Target, a ribosomal protein L7Ae-like RNA K-turn-binding protein from Bacillota (possibly one domain of it): MNNKIYSMIGIANKGGKVAIGYDVTCLNIEKNKSVLVLIAADASEKTKKNILYVCDKFNCKHIEYGEKELLGKFLGRKMVSVLSVNDENIASYLLNNL
Starting binder, a 73-residue minibinder: MSELERFVDAYLSGNIEVEESESAEAQLRLQFGIDRIRRGDEDAEEHLLEDFGLFFSDEEIRRAVRRARRARQ

The two are predicted to dock like this:
Amino acid sequence: MNNKIYSMIGIANKGGKVAIGYDVTCLNIEKNKSVLVLIAADASEKTKKNILYVCDKFNCKHIEYGEKELLGKFLGRKMVSVLSVNDENIASYLLNNL
Amino acid sequence: MSELERFVDAYLSGNIEVEESESAEAQLRLQFGIDRIRRGDEDAEEHLLEDFGLFFSDEEIRRAVRRARRARQ
Repeated sequence: MNNKIYSMIGIANKGGKVAIGYDVTCLNIEKNKSVLVLIAADASEKTKKNILYVCDKFNCKHIEYGEKELLGKFLGRKMVSVLSVNDENIASYLLNNL
Repeated sequence: MSELERFVDAYLSGNIEVEESESAEAQLRLQFGIDRIRRGDEDAEEHLLEDFGLFFSDEEIRRAVRRARRARQ
């Protein structure tokens, strides 16, 4: 059940291992703090284009997963289209299971 | 004039007091969003609606965006 992944992301956020939202994700990519960028599958095409450009420019790994409304629910936002995973263990898990 | 519109005016006038509380992150995100609106980034309004839509109505956010676009230097 996909709720386990969303719940893990929510717990990681409470532990300070996730940065939520487009702007802070870009900042974390540029400062080399981002281990993995997660992009909601239903993020707008403009948002996807823009974040992928930044990821490619700074050689940052990324995956596409989830729905922005559900990510928002587990992260305390209306919606979340983009987030940064700043922890190697969480990033490795996501890369191997999504 | 809404709270968000007052924040836009204060930020663009250089009159923001830095908070050391939990709301300091929210202020920083608002500042990033305003800067992106001023630069003309097409998706800046969408991201503000995502980040703040639980705290402000869509109308309040859109008014603040229009105010940020119209503000003089």

Everything below is computed, not measured: a structure prediction model supplies the complexes, and its own rating of each interface is the basis for inferring what a sequence change does.

The target's site combines a helical stretch at Tyr22, Asp23, Val24 and Leu27, a second at Lys46, Thr47 and Asn50, the strand residues Ala19 and Ile20, and a loop running from Gly76 to Ser81. Lys68 and the loop residues Gly21 and Ser44 complete it. It is rich in lysine, with a small nonpolar patch around Val24 and Leu27.

The starting binder meets this surface mostly with helices 3 and 4. In helix 3, Arg29 hydrogen-bonds to the backbone of target Ile20 and packs against Val24, Phe32 rests on Asp23 and Leu27, and Arg36 pairs with Asp23. In helix 4, Asp43, Glu46, His47 and Glu50 make polar contacts, and Leu54 lies against Arg77 and Lys78. Asp58 in helix 5 forms a salt bridge with Lys78. This design is the first parent.

## Variant 1: Asp43→Glu

The mutation Asp43→Glu, in helix 4, leaves predicted affinity essentially unchanged, and the parent stays. Asp43 packs against target Lys46 and hydrogen-bonds to Asn50. Glu43 keeps both contacts and adds a hydrogen bond to the backbone of Thr47, while binder Arg36 now also packs on Asp23. Both side chains are acidic, which probably explains why the longer one is tolerated beside a lysine.

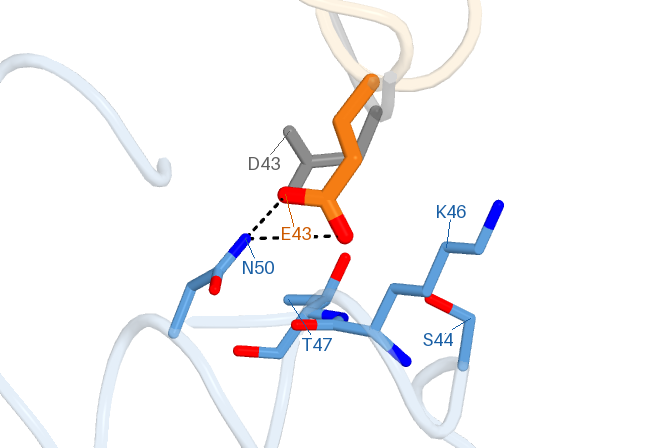
Close-up of Asp43→Glu, with the old side chain gray, the new one orange and target residues Ser44, Lys46, Thr47 and Asn50 blue. Each close-up shows one of several predicted models, with close polar atoms joined by dashes; the text goes by what most predictions agree on, which may be fewer bonds.

## Variant 2: Glu46→Gly and Glu50→Ile

Two helix 4 mutations, Glu46→Gly and Glu50→Ile, are made together. Predicted affinity decreases, so the parent is kept. In the parent, Glu46 hydrogen-bonds to target Ser44. Glu50 does more: it packs on Met79, its side chain hydrogen-bonds to Ser81 and to that residue's backbone, and its own backbone bonds to the backbone of Lys78. The model places neither new residue reliably. Neither new side chain can hydrogen-bond, a likely reason for the drop, but the pair cannot be separated.

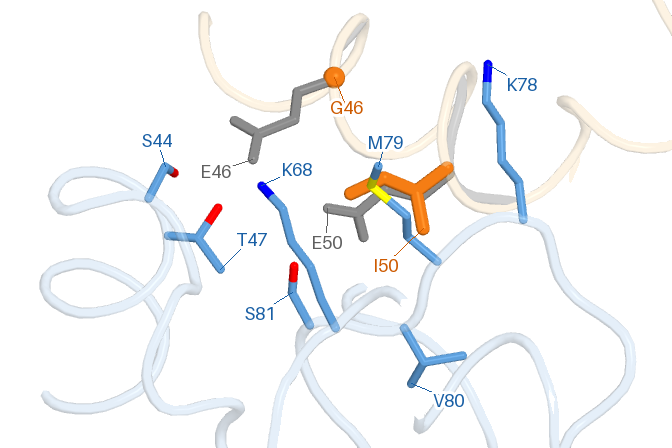
Close-up of Glu46→Gly and Glu50→Ile, laid onto the earlier design's pose, with target residues Ser44, Thr47, Lys68, Lys78, Met79, Val80 and Ser81.

## Variant 3: Glu46→Arg

With Glu46→Arg alone, predicted affinity decreases; the parent remains in place. Glu46 contributes a hydrogen bond to target Ser44, whereas the position of Arg46 is too uncertain to assign contacts. The mutation swaps a negative charge for a positive one on a surface that includes Lys46 and Lys68, so charge repulsion is a plausible cause.

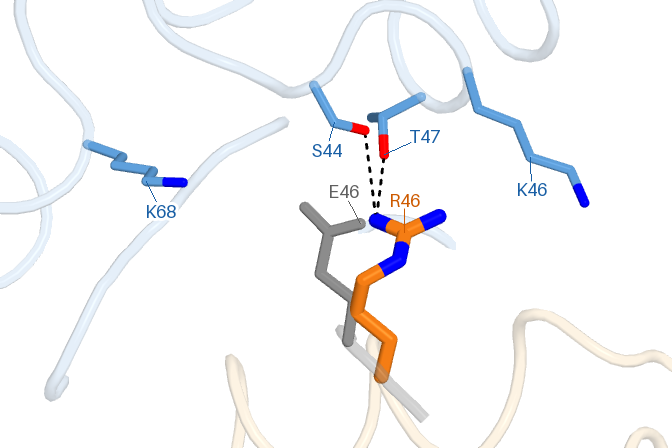
Close-up of Glu46→Arg, with target residues Ser44, Lys46, Thr47 and Lys68.

## Variant 4: Arg29→Ile and Leu54→Tyr

Here Arg29→Ile in helix 3 is combined with Leu54→Tyr in helix 4. The result is a decrease in predicted affinity, and the parent carries on. Arg29 hydrogen-bonds to the backbone of target Ile20 and packs on Val24, despite sitting near the like-charged Arg77. Leu54 packs on Arg77 and Lys78. Neither replacement has a dependable modelled position. Isoleucine cannot replace the arginine's hydrogen bond, which may matter, but the share owed to Tyr54 is unknown.

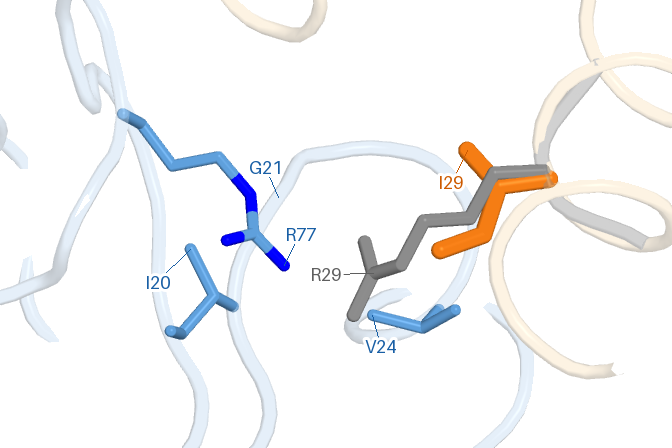
Close-up of Arg29→Ile, laid onto the earlier design's pose, with target residues Ile20, Gly21, Val24 and Arg77.

## Variant 5: Arg36→Tyr

Arg36→Tyr, in helix 3, brings a decrease in predicted affinity, so the parent is unchanged. Arg36 packs on target Tyr22 and forms a salt bridge with Asp23. Tyr36 could in principle stack on an aromatic neighbor, but the model finds no firm placement for it. Tyrosine carries no positive charge to pair with Asp23, which probably accounts for the loss.

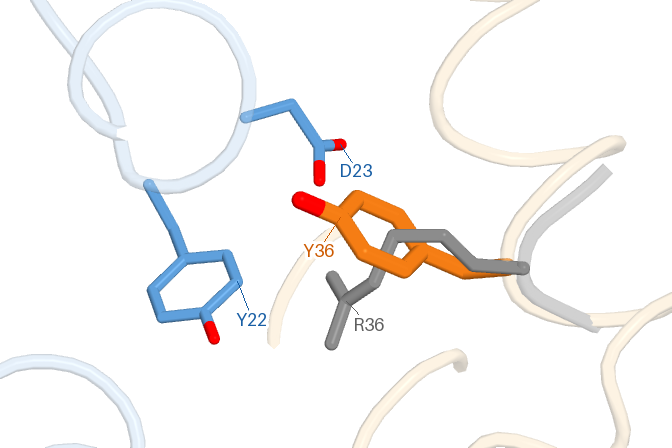
Close-up of Arg36→Tyr, laid onto the earlier design's pose, with target residues Tyr22 and Asp23.

## Variant 6: Arg36→Ile

At the same position, Arg36→Ile also decreases predicted affinity, and the parent holds. The contacts at stake are again those with target Tyr22 and Asp23, and Ile36 is not positioned with confidence. Like tyrosine, isoleucine is uncharged, so the missing partner for Asp23 is the simplest explanation for both variants.

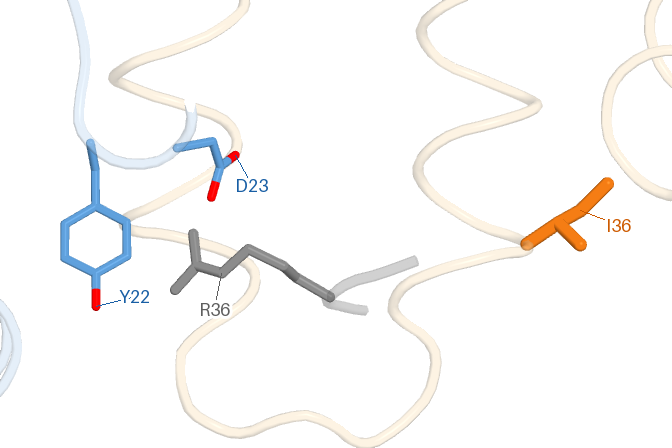
Close-up of Arg36→Ile, laid onto the earlier design's pose, with target residues Tyr22 and Asp23.

## Variant 7: Gln31→Lys

Predicted affinity increases greatly with Gln31→Lys, in helix 3, and this variant becomes the new parent. Neither Gln31 nor Lys31 makes a steady contact with the target. What appears instead is a salt bridge inside the binder, between Lys31 and Glu20 of helix 2. It may help hold the binder's helices in place, but the target contacts themselves do not explain so large a gain.

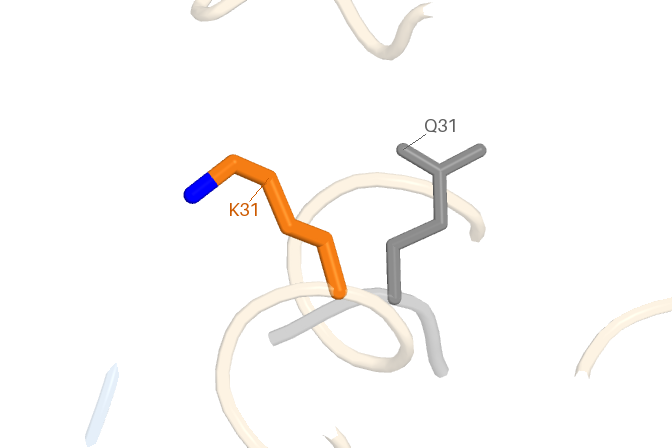
Close-up of Gln31→Lys, where no target residue is close enough to be drawn.

## Variant 8: His47→Leu

Replacing the helix 4 histidine, His47→Leu, sharply decreases predicted affinity; the parent, with Lys31, stays. His47 packs on target Tyr22 and hydrogen-bonds to Thr47. No reliable position emerges for Leu47. Leucine could still offer nonpolar packing but cannot hydrogen-bond, suggesting that the polar part of histidine's role matters.

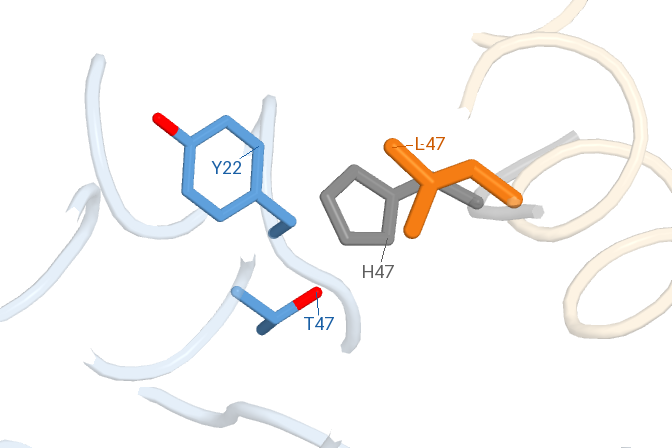
Close-up of His47→Leu, with target residues Tyr22 and Thr47.

## Variant 9: Arg29→Tyr

Arg29→Tyr causes a sharp decrease in predicted affinity, and the parent is retained. This time the new residue is placed: Tyr29 packs on target Val24 and Leu27, but the hydrogen bond to Ile20's backbone is gone. Elsewhere, Asp43 exchanges its bond to Asn50 for bonds to Ser44 and Thr47, Glu46 exchanges its bond to Ser44 for a salt bridge with Lys68, and Leu54 leaves Lys78. Added nonpolar contact evidently does not compensate, and the lost Ile20 bond is a likely contributor.

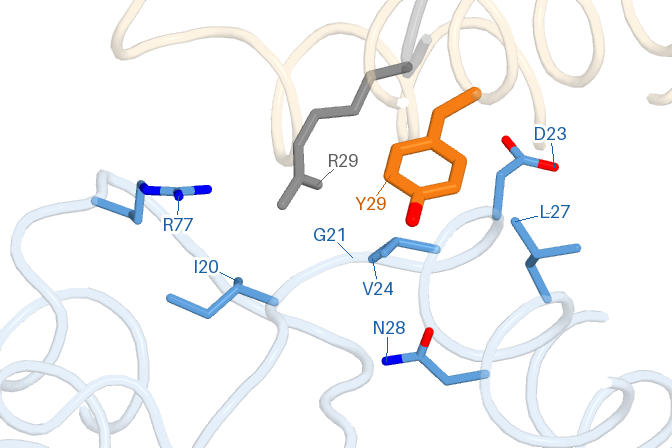
Close-up of Arg29→Tyr, with target residues Ile20, Gly21, Asp23, Val24, Leu27, Asn28 and Arg77.

## Variant 10: Glu50→Arg

The single mutation Glu50→Arg sharply decreases predicted affinity, leaving the parent as it was. Glu50 packs on target Met79 and hydrogen-bonds to both Ser81 and its backbone; Arg50 has no trustworthy pose. Arginine is long and can hydrogen-bond, so the reversed charge, near target lysines, is the likelier problem.

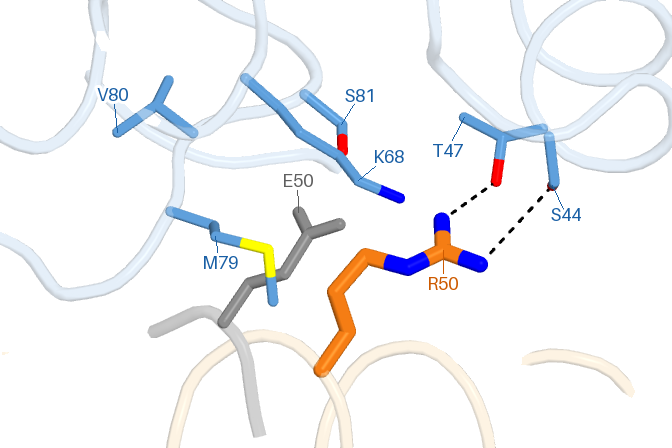
Close-up of Glu50→Arg, with target residues Ser44, Thr47, Lys68, Met79, Val80 and Ser81.

## Variant 11: Glu20→Arg

Glu20→Arg, in helix 2, decreases predicted affinity, and the parent stands. Glu20 touches no target residue; its partner is the binder's own Lys31. Arg20 breaks that salt bridge and makes no steady target contact, though Glu42 now packs on target Lys46. Placing two positive charges where an opposite pair stood may unsettle the binder itself.

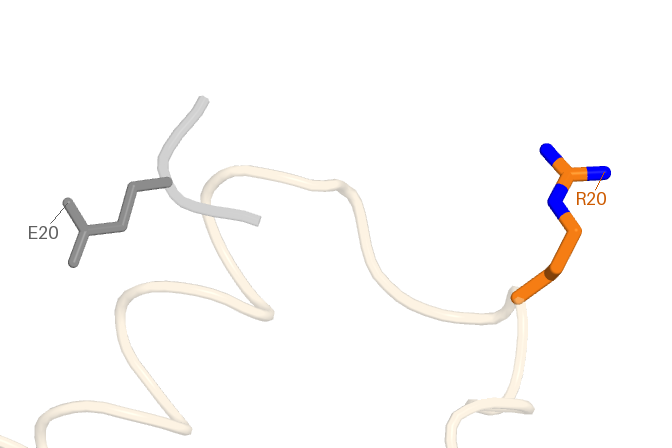
Close-up of Glu20→Arg, with the old binder laid onto the new pose and no target residue close enough to be drawn.

## Variant 12: Glu50→Asp and Asp51→Phe

Neighboring helix 4 residues change together: Glu50→Asp and Asp51→Phe. Predicted affinity decreases sharply, and the parent is kept. Glu50 holds the contacts with target Met79 and Ser81, while Asp51 only grazes Gly21 and Arg77. Neither new side chain is confidently placed. Asp50 keeps the charge but is shorter, so it may not reach as Glu50 does; the bulky Phe51 could equally be at fault.

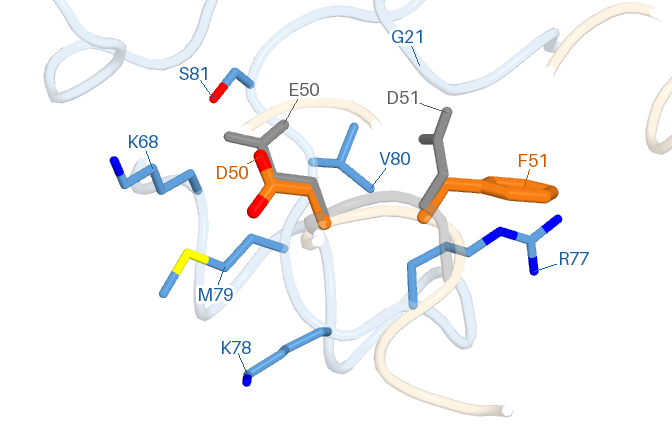
Close-up of Glu50→Asp and Asp51→Phe, laid onto the earlier design's pose, with target residues Gly21, Lys68, Arg77, Lys78, Met79, Val80 and Ser81.

## Variant 13: Arg29→Phe and Arg70→Glu

Arg29→Phe in helix 3 is paired with Arg70→Glu in helix 5. Together they sharply decrease predicted affinity, so the parent remains. Arg29 again stands to lose its hydrogen bond to the backbone of target Ile20 and its packing on Val24, while Arg70 has no steady target contact. Both new residues lack a reliable pose. Phenylalanine's side chain cannot hydrogen-bond, in keeping with the other Arg29 variants, but Glu70's part is unresolved.

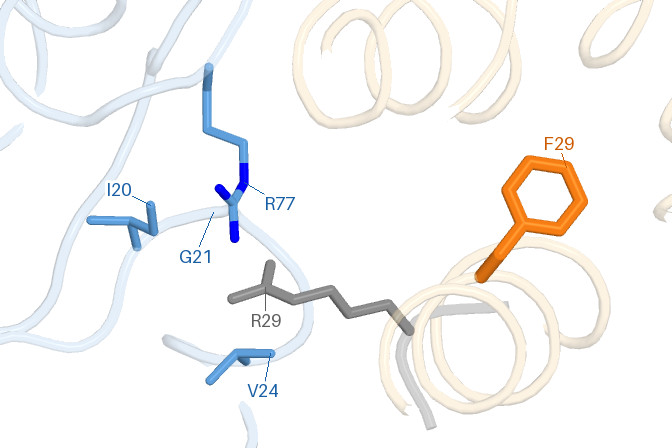
Close-up of Arg29→Phe, laid onto the earlier design's pose, with target residues Ile20, Gly21, Val24 and Arg77.

## Variant 14: Glu25→Arg and Leu28→Met

Two helix 3 mutations, Glu25→Arg and Leu28→Met, are introduced at once. Predicted affinity falls sharply, and the parent does not change. In the parent both residues sit at the margin, Glu25 near target Arg77 and Leu28 near Leu27, with only slight contact. Neither replacement is modelled with confidence. Arg25 would bring a positive charge toward Arg77, a possible source of repulsion, but the effect of Met28 is not isolated.

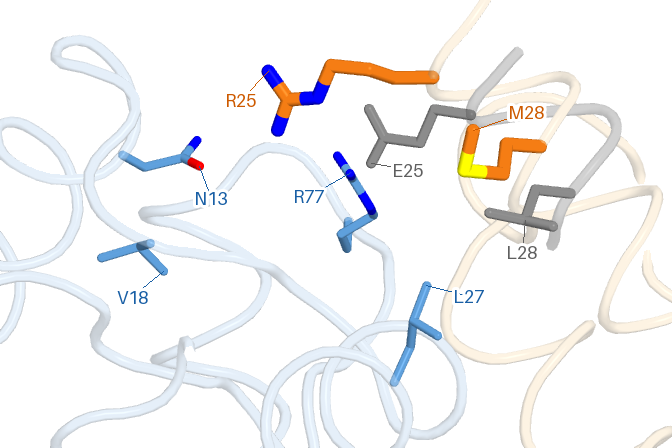
Close-up of Glu25→Arg and Leu28→Met, with target residues Asn13, Val18, Leu27 and Arg77.

## Variant 15: Leu28→Val and Phe32→Gly

Leu28→Val and Phe32→Gly, one helical turn apart in helix 3, are made together. Predicted affinity increases, and both mutations pass into the new parent. Phe32 packs on target Asp23 and Leu27, while Gly32 merely brushes Asp23. Val28, however, packs on Asp23, Val24 and Leu27, where Leu28 had little contact, and Glu25 now packs on Val24. The smaller Gly32 may leave room for this closer fit, though neither mutation is tested alone. The Glu20–Lys31 salt bridge disappears, so it is not indispensable to a good prediction.

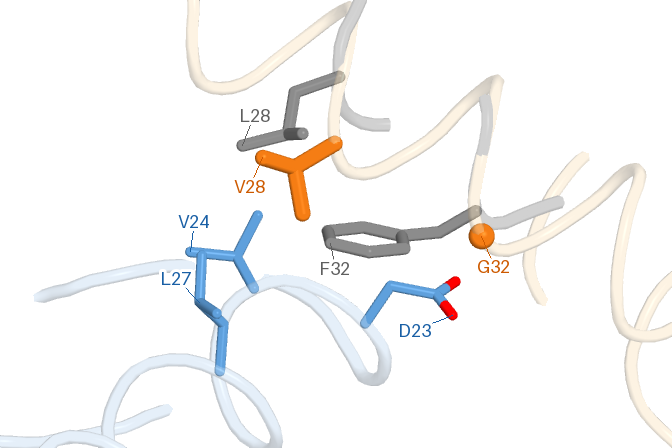
Close-up of Leu28→Val and Phe32→Gly, with target residues Asp23, Val24 and Leu27.

## Variant 16: Ile34→Thr and Gly53→Ser

Ile34→Thr in helix 3 accompanies Gly53→Ser in helix 4. Predicted affinity decreases sharply, and the parent from the previous variant stays. Position 34 has no steady target contact before or after. Ser53 gains packing on target Lys78, and Glu50 gains packing on Val80 and Ser81. Against this, Leu54 leaves Lys78, Glu46 loses its bond to Ser44, and Asp43 trades Asn50 for Ser44. These losses fit the direction of the result, but do not show which mutation causes it.

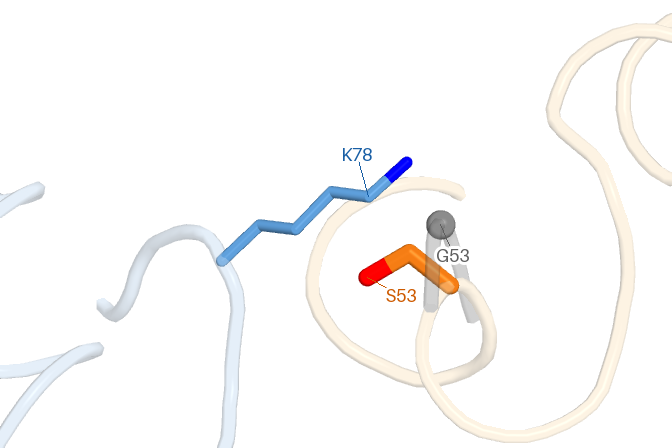
Close-up of Gly53→Ser, with target residue Lys78.

## Final design

The best design carries Leu28→Val, Gln31→Lys and Phe32→Gly, and its predicted affinity is far higher than that of the starting binder: MSELERFVDAYLSGNIEVEESESAEAQVRLKGGIDRIRRGDEDAEEHLLEDFGLFFSDEEIRRAVRRARRARQ

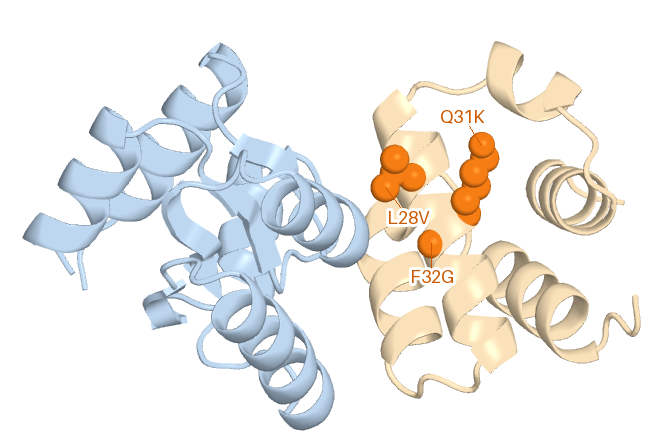
The whole final complex, with the target pale blue, the binder pale orange and the side chains that differ from the start shown as orange spheres.

## What this target wants

The predictions favor a binder that answers the target's charges and backbone with well-placed polar side chains, and keeps nonpolar contact compact.

In helix 3, position 36 needs a positive charge for target Asp23; tyrosine and isoleucine both fail to replace it in the model. Position 29 favors arginine, which bonds to Ile20's backbone; tyrosine fares badly alone, as do isoleucine and phenylalanine in company with other mutations. Valine at 28 with glycine at 32 suits the patch around Val24 and Leu27, as a pair.

In helix 4, position 43 accepts either acid beside Lys46. Position 46 favors glutamate, which in the final model reaches both Ser44 and Lys68; arginine is disfavored. Position 47 favors histidine over leucine, against Tyr22 and Thr47. Position 50 favors glutamate for Met79 and Ser81: arginine is poor there, and isoleucine and aspartate appear only in losing pairs. Leu54 and Asp58 cover Arg77 and Lys78 in the final model, though Leu54 is changed only alongside Arg29 and Asp58 never.

Residues away from the target count too. Lysine at 31 brings a large predicted gain without touching the target, and arginine at 20 is unfavorable opposite it. The main things to avoid are positive charge facing the target's lysines and greasy replacements for side chains that hydrogen-bond or pair charges.